The target is a bacterial acyl carrier protein: MKTEIRYGINAIRELLRATGRTPGDIFTEGFDPRDVDFGLSIIWAGLLWQNRDLTVEEVGDFCDEEDGRYVALIGEATEKLISAFRRSFGLKDDEESEGKN

The starting binder is an antibody Fv: VH: DVQLQESGPSLVKPSQTLSLTCSVTGDSITSDEWSWIRKFPGNRLEYMGYVSSRGSTYYNPSLKSRISITRDTSKNQYYLDLNSVTTEDTATYYCANLNKFYWGQGTLVTVSA VL: DIVLTQSPATLSVTPGNSVSLSCRASQSVMEALHWYQQKSHESPRLLIKYAFVQGSGIPSRFSGSGSGTDFTLSINSVETEDFGMYFCQQDLVQPVTFGGGTKLEIK

Structure prediction before any mutation:
């Protein structure tokens, strides 16, 4: 299984559908990586871009194959999900936009 | 290994422009976003701004139009210019990559008449 | 700007004991909260990124928890090399902001 995590709009949409959380809920509350049900959903959504048939159960089994894999994947997923939320949800209302440099 | 190194004067007179260079080795400055941060006496840290991988910039509103961050991709360097300095700009200045959490060693700049 | 409030400002501890350092954000930063150690005359050293992710080469006695607005850095069995300043930093929303720091000192 390839483990490169990416969150495009479709990945975010699938995450929200699978978890019942809204973008606002995730943005304002964050998430606890020890909540494995939500954590696996986050990892799964980030892996869908390479395999649209991937299931959350398969991600769970994959994490079980090696000690520390879940921790590594949820760490990467967290970083990339935050980056995706910055792109999608008003990274800066008061940011001074520079033209081309 | 990525390394960042600040260079520039350690003493600047009030009303002058503070100019610093960050030399980056082990990574291309066009591959990521590169920042300047300063630490005042008393241990307060202030984020100053960045230059992006595409060369666009962000500046902390607290510095308004006094700050300029530029780069030279052929030298793999990026620069800080802070205009019209006062003694309140005395600080240790760091260049950093906050996506990969690399920091330079810092350079103390004193603004004094 | 998002204000990060660290407490306590100073924490005196006997080596071997465990401590917890607090960082509270004025609004949610999700998990985009990072912890640094800074010793005298050194640059900041990343300890914990994204609230809970161990930095590279950081001893397991350092751990992070929390999300949203309330974050904790825990140091289990403090060692003499751990004394110094500790800062939290958020980068969810520009400008990036830092906490005021907690000084960890020998009792």
């Amino acid at each position: 299984m390839k483990t490169e995590i990416r969150y495009g709009i479709n990945a975010i949409r699938e995450l929200l559908r699978a978890t019942g959380r809204t973008p606002g809920d995730i943005f304002t509350e964050g998430f606890d990586p020890r909540d494995v049900d939500f954590g696996l959903s986050i990892i799964w959504a980030g892996l869908l871009w390479q395999n649209r048939d991937l299931t959350v159960e398969e991600v769970g089994d994959f994490c079980d194959e090696e000690d520390g894999r879940y921790v590594a994947l949820i760490g990467e997923a967290t970083e990339k999900l935050i980056s995706a939320f910055r792109r999608s949800f008003g990274l800066k209302d008061d940011e001074e936009s520079e033209g081309k440099n | 290994d990525v390394q960042l190194q600040e260079s520039g004067p350690s003493l600047v007179k009030p009303s002058q422009t503070l100019s610093l260079t960050c030399s980056v080795t082990g990574d291309s400055i066009t591959s990521d976003e590169w920042s300047w941060i300063r630490k005042f006496p008393g241990n307060r840290l202030e984020y100053m701004g960045y230059v992006s991988s595409r060369g666009s910039t962000y500046y902390n509103p607290s510095l308004k139009s006094r700050i300029s961050i530029t780069r030279d991709t052929s030298k793999n360097q990026y620069y800080l210019d802070l205009n019209s300095v006062t003694t309140e700009d005395t600080a240790t200045y760091y260049c950093a990559n906050l996506n990969k959490f690399y920091w330079g060693q810092g350079t103390l700049v004193t603004v004094s008449a | 700007d998002i204000v990060l409030t660290q407490s306590p400002a100073t924490l005196s501890v006997t080596p071997g004991n465990s401590v917890s350092l607090s960082c509270r954000a004025s609004q949610s930063v999700m998990e985009a909260l990072h912890w640094y150690q800074q010793k005298s005359h050194e640059s900041p050293r990343l300890l914990i990124k994204y609230a809970f992710v161990q930095g590279s080469g950081i001893p397991s006695r350092f751990s992070g928890s929390g999300s949203g607005t309330d974050f904790t850095l825990s140091i289990n069995s403090v060692e003499t090399e751990d004394f110094g300043m500790y800062f939290c930093q958020q980068d969810l929303v520009q400008p990036v902001t830092f906490g005021g720091g907690t000084k960890l000192e020998i009792k």

Numbering runs sequentially along each chain rather than by an antibody scheme. Binder residues carry VH or VL, and all others belong to the target. Every structure and effect on binding here is a computational judgment from a predicted model, not a measurement.

The site joins a helix-and-loop stretch of the target, Ile26 to Pro33, with a helical face from Ile74 to Arg86, beyond which lies the C-terminal tail. At the start, VL makes nearly all the contacts. CDR-L1 lies along Ile26 to Phe31, CDR-L2 covers Pro33 and the helical face, and CDR-L3 reaches Phe27 and Arg86. Each step alters the parent, the best design so far.

## Step 1: VH 54 and VL 31

What does VH R54Y + VL E31N do?

Result: The variant is predicted to bind better and becomes the parent. In CDR-L1, VL Asn31 keeps the glutamate's hydrogen bond to the Phe31 backbone and its packing on Phe31 and Thr78, but leaves Gly30. VL Phe52 gains contact with Phe31, and VH Thr57 bonds to the Gly99 backbone. VH 54 has no stable contact before or after. A small neutral amide may suit VL 31, though neither change is tested alone.

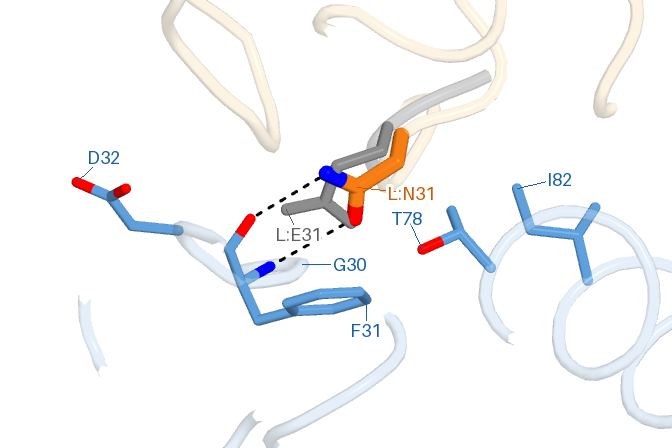
VL E31N beside Phe31 and Thr78, with the old side chain gray, the new one orange and target residues blue. Only one of the repeated predictions is pictured each time, with dashes for its possible hydrogen bonds; some don't hold up in repeat predictions, and the text doesn't count them.

## Step 2: VH 59 and VL 30

How does VH Y59I + VL M30R fare?

Result: Predicted binding is greatly reduced, and the parent stays. No reliable pose emerges. VL Met30 packs against Phe27 and Phe85, whereas VH Tyr59 only grazes the tail. Putting a charge against those aromatic rings is the likelier cause, although the pair cannot be separated.

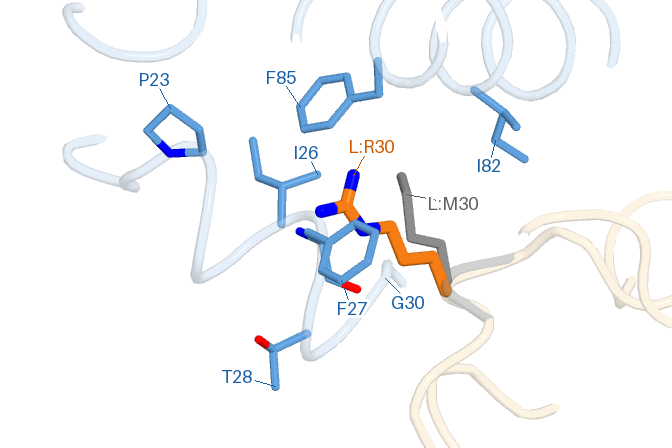
VL M30R laid onto the parent's pose, near Ile26, Phe27 and Phe85.

## Step 3: VL 31

What happens with VL N31Q?

Result: The variant ranks far lower and is dropped. Glutamine carries the same amide one carbon farther out, yet the model cannot place the binder with confidence. The bond to the Phe31 backbone may need precise geometry. Length alone is no explanation, since the similarly long glutamate made that bond.

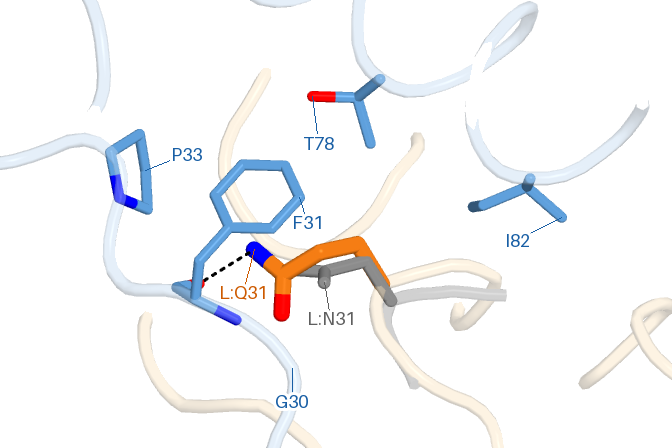
VL N31Q near Phe31, Pro33 and Thr78.

## Step 4: VL 94

What is the effect of VL Q94D, in CDR-L3?

Result: Predicted affinity rises, and the change is kept. The glutamine rested against Asp93. VL Asp94 instead bonds to that residue's backbone and pairs backbone to backbone with Leu91. VH Tyr50 now bonds to the target's Asp94, VH Tyr58 packs on Asp93, and VH Thr57 trades Gly99 for a backbone bond with Glu95. The shorter side chain may let the tail settle closer.

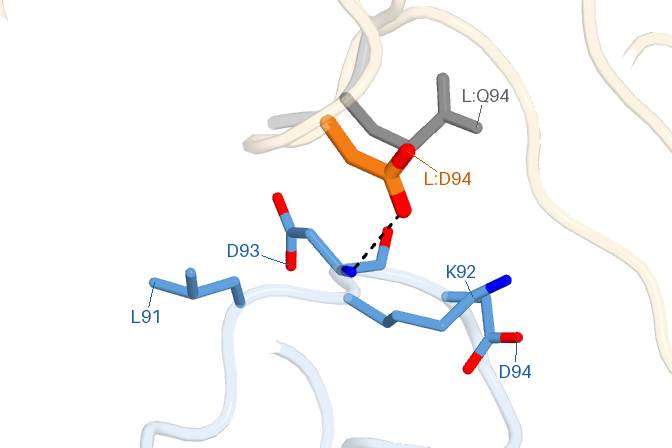
VL Q94D beside the target's Leu91, Lys92, Asp93 and Asp94.

## Step 5: VL 31

How does VL N31F compare with the parent?

Result: It is predicted to bind much worse and is discarded. With no trustworthy pose, the reason is an inference: the ring cannot replace the asparagine's hydrogen bond to Phe31 and may crowd Thr78.

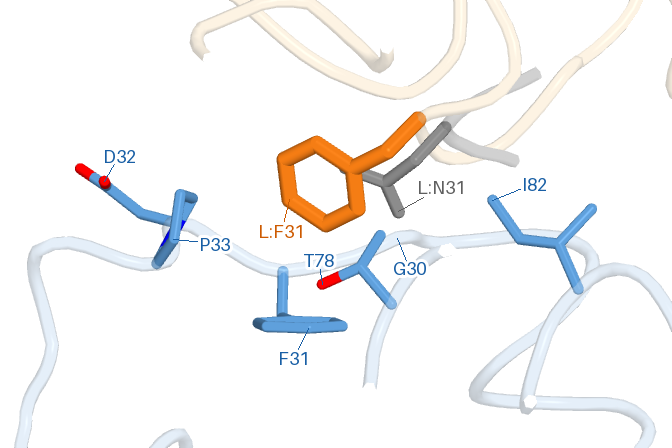
VL N31F near Phe31, Thr78 and Ile82.

## Step 6: VH 52

What does VH S52N do in CDR-H2?

Result: Predicted binding is essentially unchanged, so the parent stays. The serine has no lasting contact, and the asparagine only brushes the target's Asp94. VH Thr57 loses its bond with Glu95, which suggests that bond contributes little.

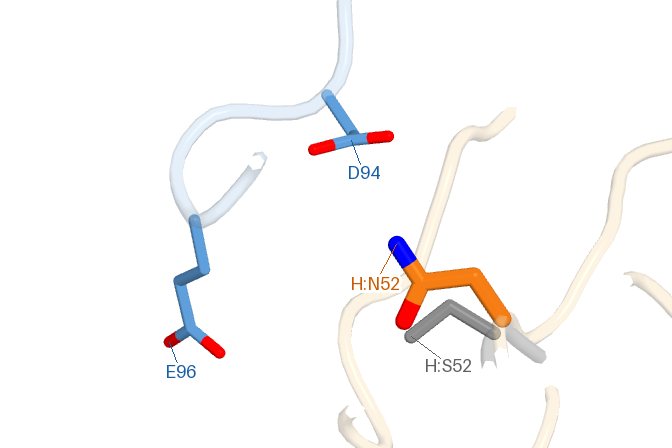
VH S52N near the target's Asp94 and Glu96.

## Step 7: VL 94

What follows from VL D94W?

Result: The variant ranks about level with the parent, and VL Asp94 is retained. Tryptophan preserves the backbone pairing with Leu91 and packs on Lys92, while the bond to Asp93 and the VH Thr57 bond to Glu95 disappear. Since such different side chains tie, their shared backbone contact, which glutamine lacked, may matter more than charge.

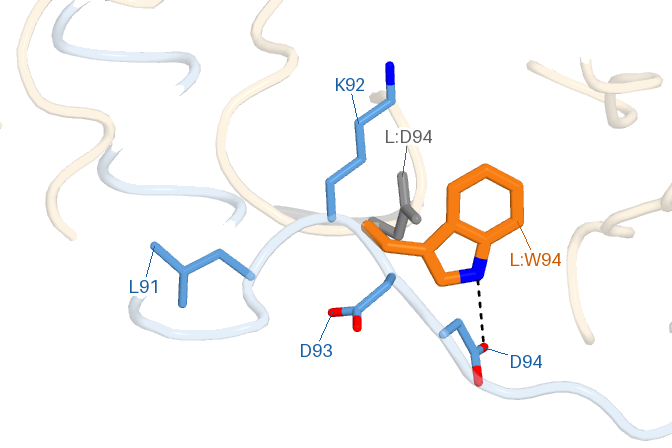
VL D94W beside Leu91, Lys92 and Asp93 of the target.

## Step 8: VL 52

How does VL F52L, in CDR-L2, fare?

Result: Predicted affinity falls sharply, and the change is rejected. VL Phe52 spans Phe31, Pro33, Ile74 and Thr78, linking loop and helix. With leucine, no dependable pose is found. Hydrophobicity alone seems insufficient, and the patch probably needs a broad, flat ring.

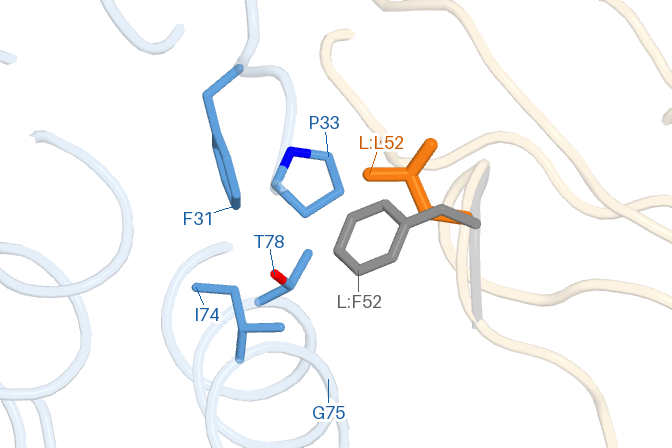
VL F52L laid onto the parent's pose, near Phe31, Pro33, Ile74 and Thr78.

## Step 9: VL 92

What happens with VL L92M, in CDR-L3?

Result: Predicted binding is improved, making this the new parent. The leucine touched Phe27 and Leu91, while methionine packs on Phe27, Phe85 and Arg86. Its flexible, unbranched chain apparently reaches farther onto the helix. The tail bonds from VH Tyr50, VH Thr57 and VL Asp94 (to Asp93) are lost, so they appear dispensable.

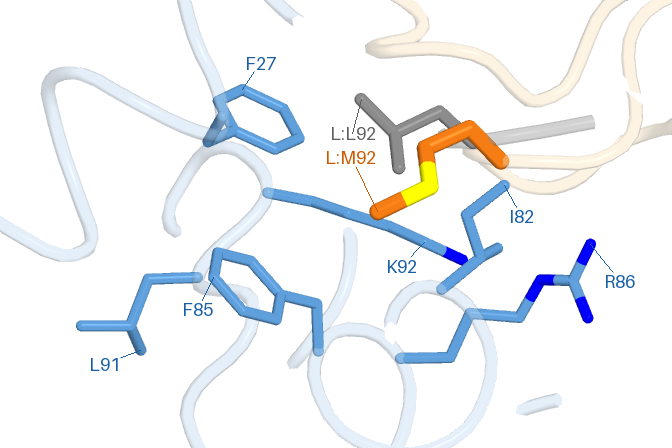
VL L92M among Phe27, Phe85, Arg86 and Leu91.

## Step 10: VL 31

What is the effect of VL N31M?

Result: The variant ranks far below the parent and is set aside. Methionine still packs on Phe31 and Thr78 and adds Ile82, and VL Asp94 picks up Lys92. However, the bond to the Phe31 backbone is gone, and VL Phe52 loses Phe31. Extra packing does not seem to replace that polar anchor.

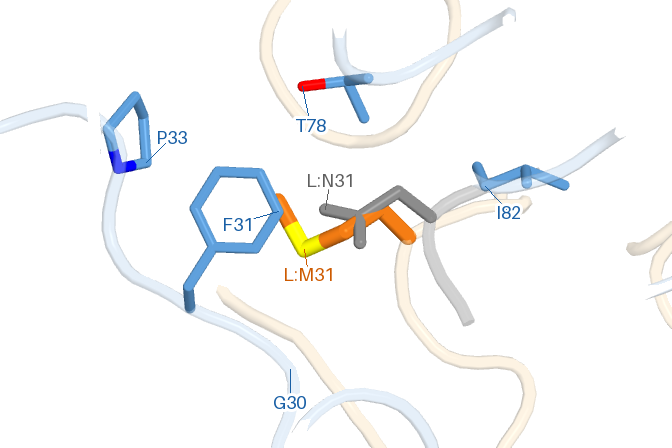
VL N31M near Phe31, Thr78 and Ile82.

## Step 11: VL 31

What does VL N31F do now that the parent carries VL Met92?

Result: Again it is predicted to bind much worse and is dropped. No convincing pose forms, so the new CDR-L3 packing apparently cannot offset a bulky side chain unable to hydrogen bond to Phe31.

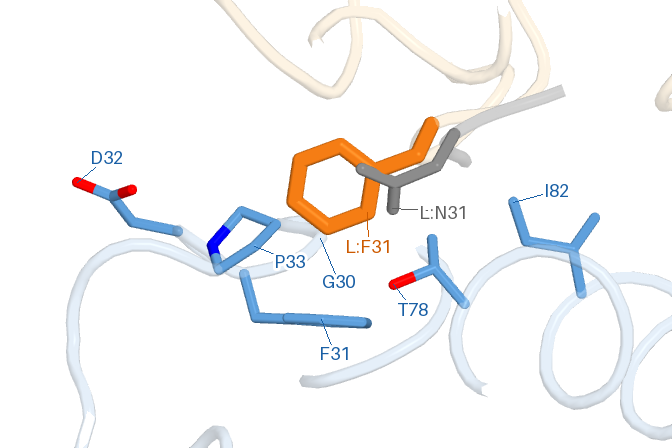
VL N31F beside Gly30, Phe31 and Thr78.

## Step 12: VL 92 and 93

How does VL M92G + V93G compare?

Result: Predicted affinity drops steeply, and the parent stands. VL Gly92 leaves Phe27 and Phe85 and hardly reaches Arg86, while VL 93 has no stable contact either way. The binder shifts, VL Met30 loses Leu81, and VL Lys49 forms a salt bridge with Glu79. Lost packing is a likely cause, but adjacent glycines may also loosen the loop.

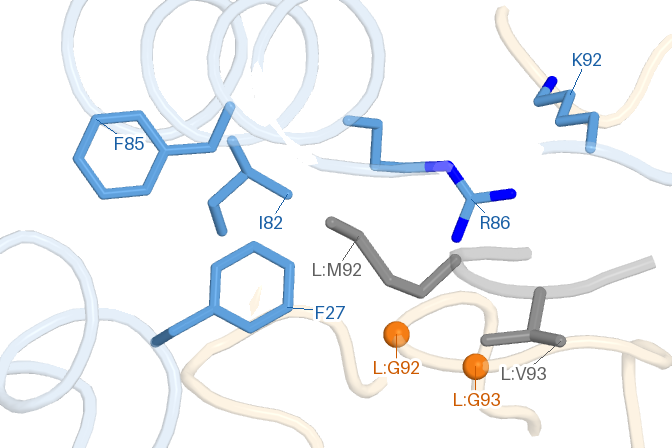
VL M92G + V93G near Phe27, Phe85 and Arg86.

## Step 13: VL 92

What follows from VL M92T?

Result: Predicted binding is greatly reduced, so VL Met92 stays. Threonine only skims Arg86, Leu91 and Lys92, apparently too short to reach the aromatic rings. CDR-L1 suffers too: VL Ser28 loses its bond to Thr28, VL Met30 loses Leu81, and VL Asn31 loses Thr78. New salt bridges, VL Lys49 to Glu79 and VL Asp94 to Lys92, do not compensate.

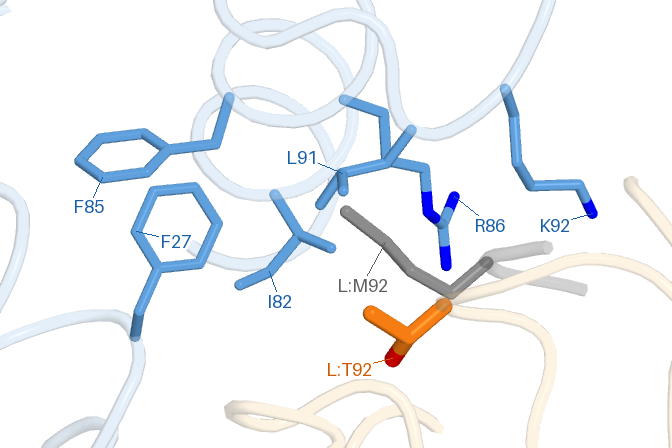
VL M92T near Phe27, Phe85, Arg86 and Lys92.

## Step 14: VH 58 and VL 28

What does VH Y58F + VL S28I do?

Result: The variant ranks much lower and is not kept. VL Ser28 hydrogen bonds to the backbone of Phe27 and Thr28, whereas isoleucine only packs there. As the pose moves, contacts with Leu81 and Ile74 are lost, and VL Asn31 leaves Thr78, though VL Tyr50 reaches it and VL Met30 gains Phe31. VH 58 goes from no stable contact to grazing the target's Asp94, so the missing serine hydroxyl is the likelier, though unproven, cause.

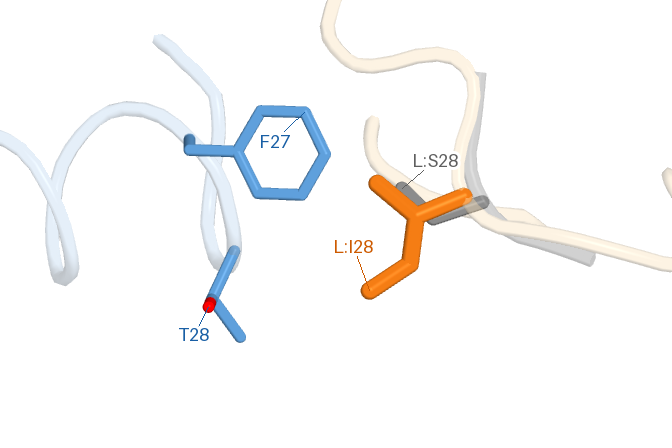
VL S28I beside Phe27 and Thr28, with the old binder laid onto the new pose.

## Step 15: VH 52

How does VH S52N fare in the current parent?

Result: Predicted affinity holds about steady, and the change is not adopted. The pose shifts, and where serine made no lasting contact, asparagine just brushes Glu98. Its different partner from step 6 suggests a loosely held tail.

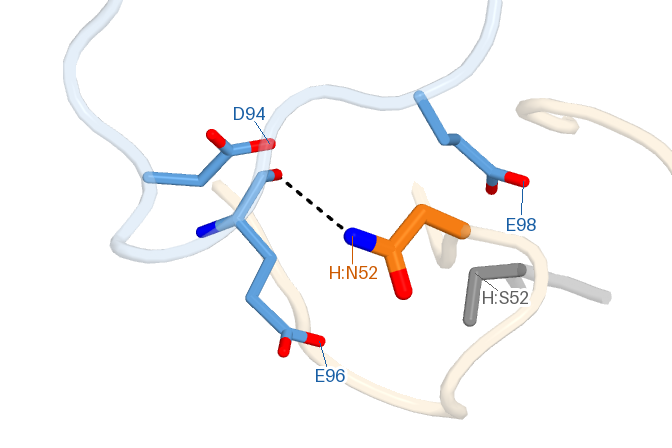
VH S52N near the target's Asp94, Glu96 and Glu98.

## Step 16: VL 92 and 93

What happens with VL M92L + V93I?

Result: The variant is predicted to bind worse, and the parent remains. Leucine keeps Phe27 but trades Phe85 and Arg86 for Leu91. VL Ile93 gains contact with Leu91, and VH Tyr50 regains its bond to the target's Asp94. Although the changes come together, the outcome agrees with step 9: helix packing seems worth more than tail contacts.

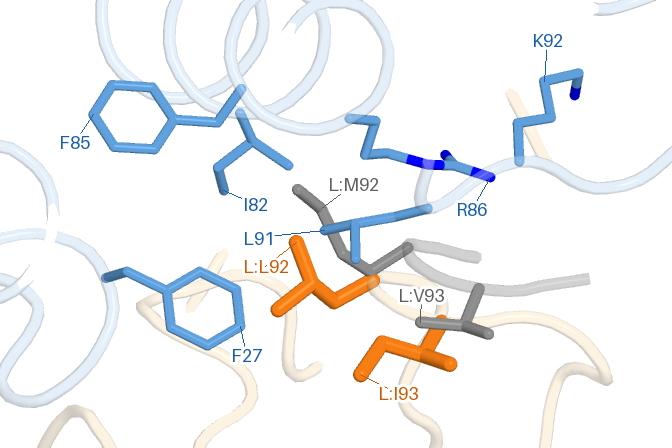
VL M92L + V93I near Phe27, Phe85, Arg86 and Leu91.

## Step 17: VH 31

What is the effect of VH S31P, in CDR-H1?

Result: The ranking is about the same, and the parent is kept. Neither serine nor proline holds a contact with the target, which probably explains the tolerance.

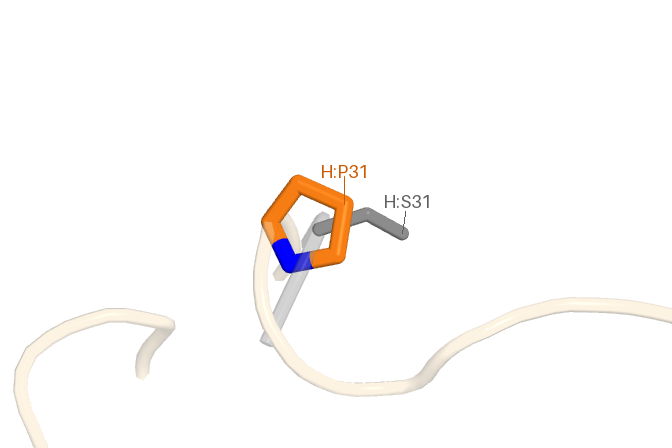
VH S31P, with the old binder laid onto the new pose and no target residue close enough to draw.

## Step 18: VL 50

How does VL Y50E, in CDR-L2, compare?

Result: Predicted binding is far weaker, and the change is rejected. The tyrosine packs on Glu79 and Ile82. Glutamate touches these and Thr78, but brings a negative charge close to Glu79. The binder shifts, and VL Phe52 loses Ile74, while VH Tyr50 and VH Thr57 gain tail contacts. Repulsion and loss of the ring plausibly both contribute.

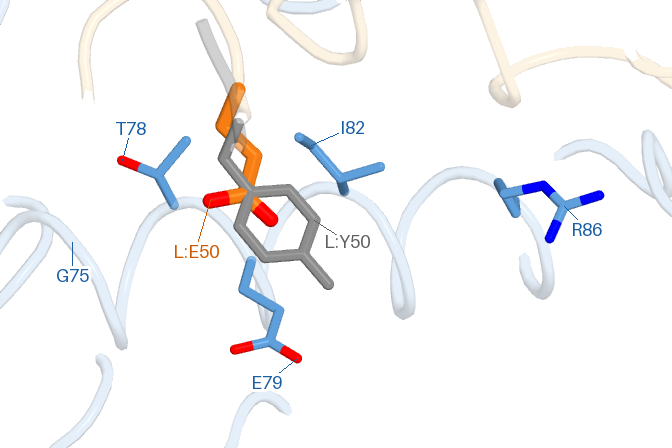
VL Y50E near Thr78, Glu79 and Ile82.

## What the target wants

The best design, from step 9, carries VH R54Y + VL E31N + L92M + Q94D and ranks far above the start: VH: DVQLQESGPSLVKPSQTLSLTCSVTGDSITSDEWSWIRKFPGNRLEYMGYVSSYGSTYYNPSLKSRISITRDTSKNQYYLDLNSVTTEDTATYYCANLNKFYWGQGTLVTVSA VL: DIVLTQSPATLSVTPGNSVSLSCRASQSVMNALHWYQQKSHESPRLLIKYAFVQGSGIPSRFSGSGSGTDFTLSINSVETEDFGMYFCQQDMVDPVTFGGGTKLEIK

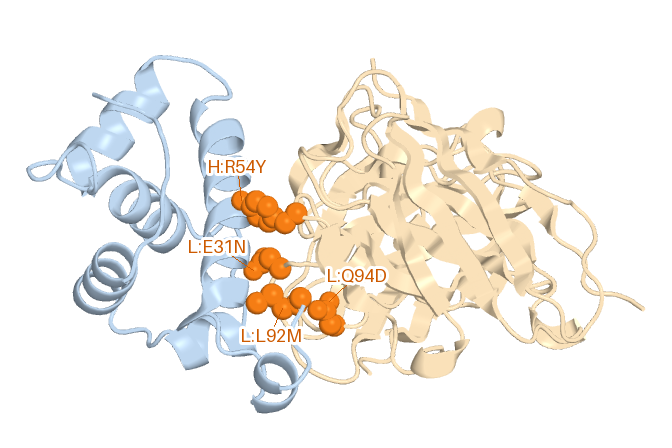
The final complex, with the target pale blue, the binder pale orange and side chains that differ from the start as orange spheres.

Its confidently modelled interface rests on VL. The predictions favor flexible hydrophobic side chains around Phe27 and Phe85: VL Met30, which also covers Leu81 and Ile82, and VL Met92, which extends to Arg86. They favor aromatic rings along the helix, with VL Phe52 bridging Phe31, Pro33, Ile74 and Thr78, and VL Tyr50 over Glu79 and Ile82.

The target's exposed backbone appears to want small polar partners, VL Ser28 at Phe27 and Thr28, and VL Asn31 at Phe31. Other contacts are present but untested: VL Ala32 on Ile82, the VL Asp91 salt bridge to Arg86, and framework VL Ser67 bonding to the Glu29 backbone.

The predictions argue against glutamine or hydrophobic replacements at VL 31, leucine at VL 52, short side chains at VL 92 and an acid at VL 50. Paired changes also cast doubt on a charge at VL 30 and on losing the hydroxyl at VL 28. VL 94 accepts aspartate or tryptophan, VH 31 and VH 52 tolerate the changes tried, and added tail contacts do not make up for losses at the core.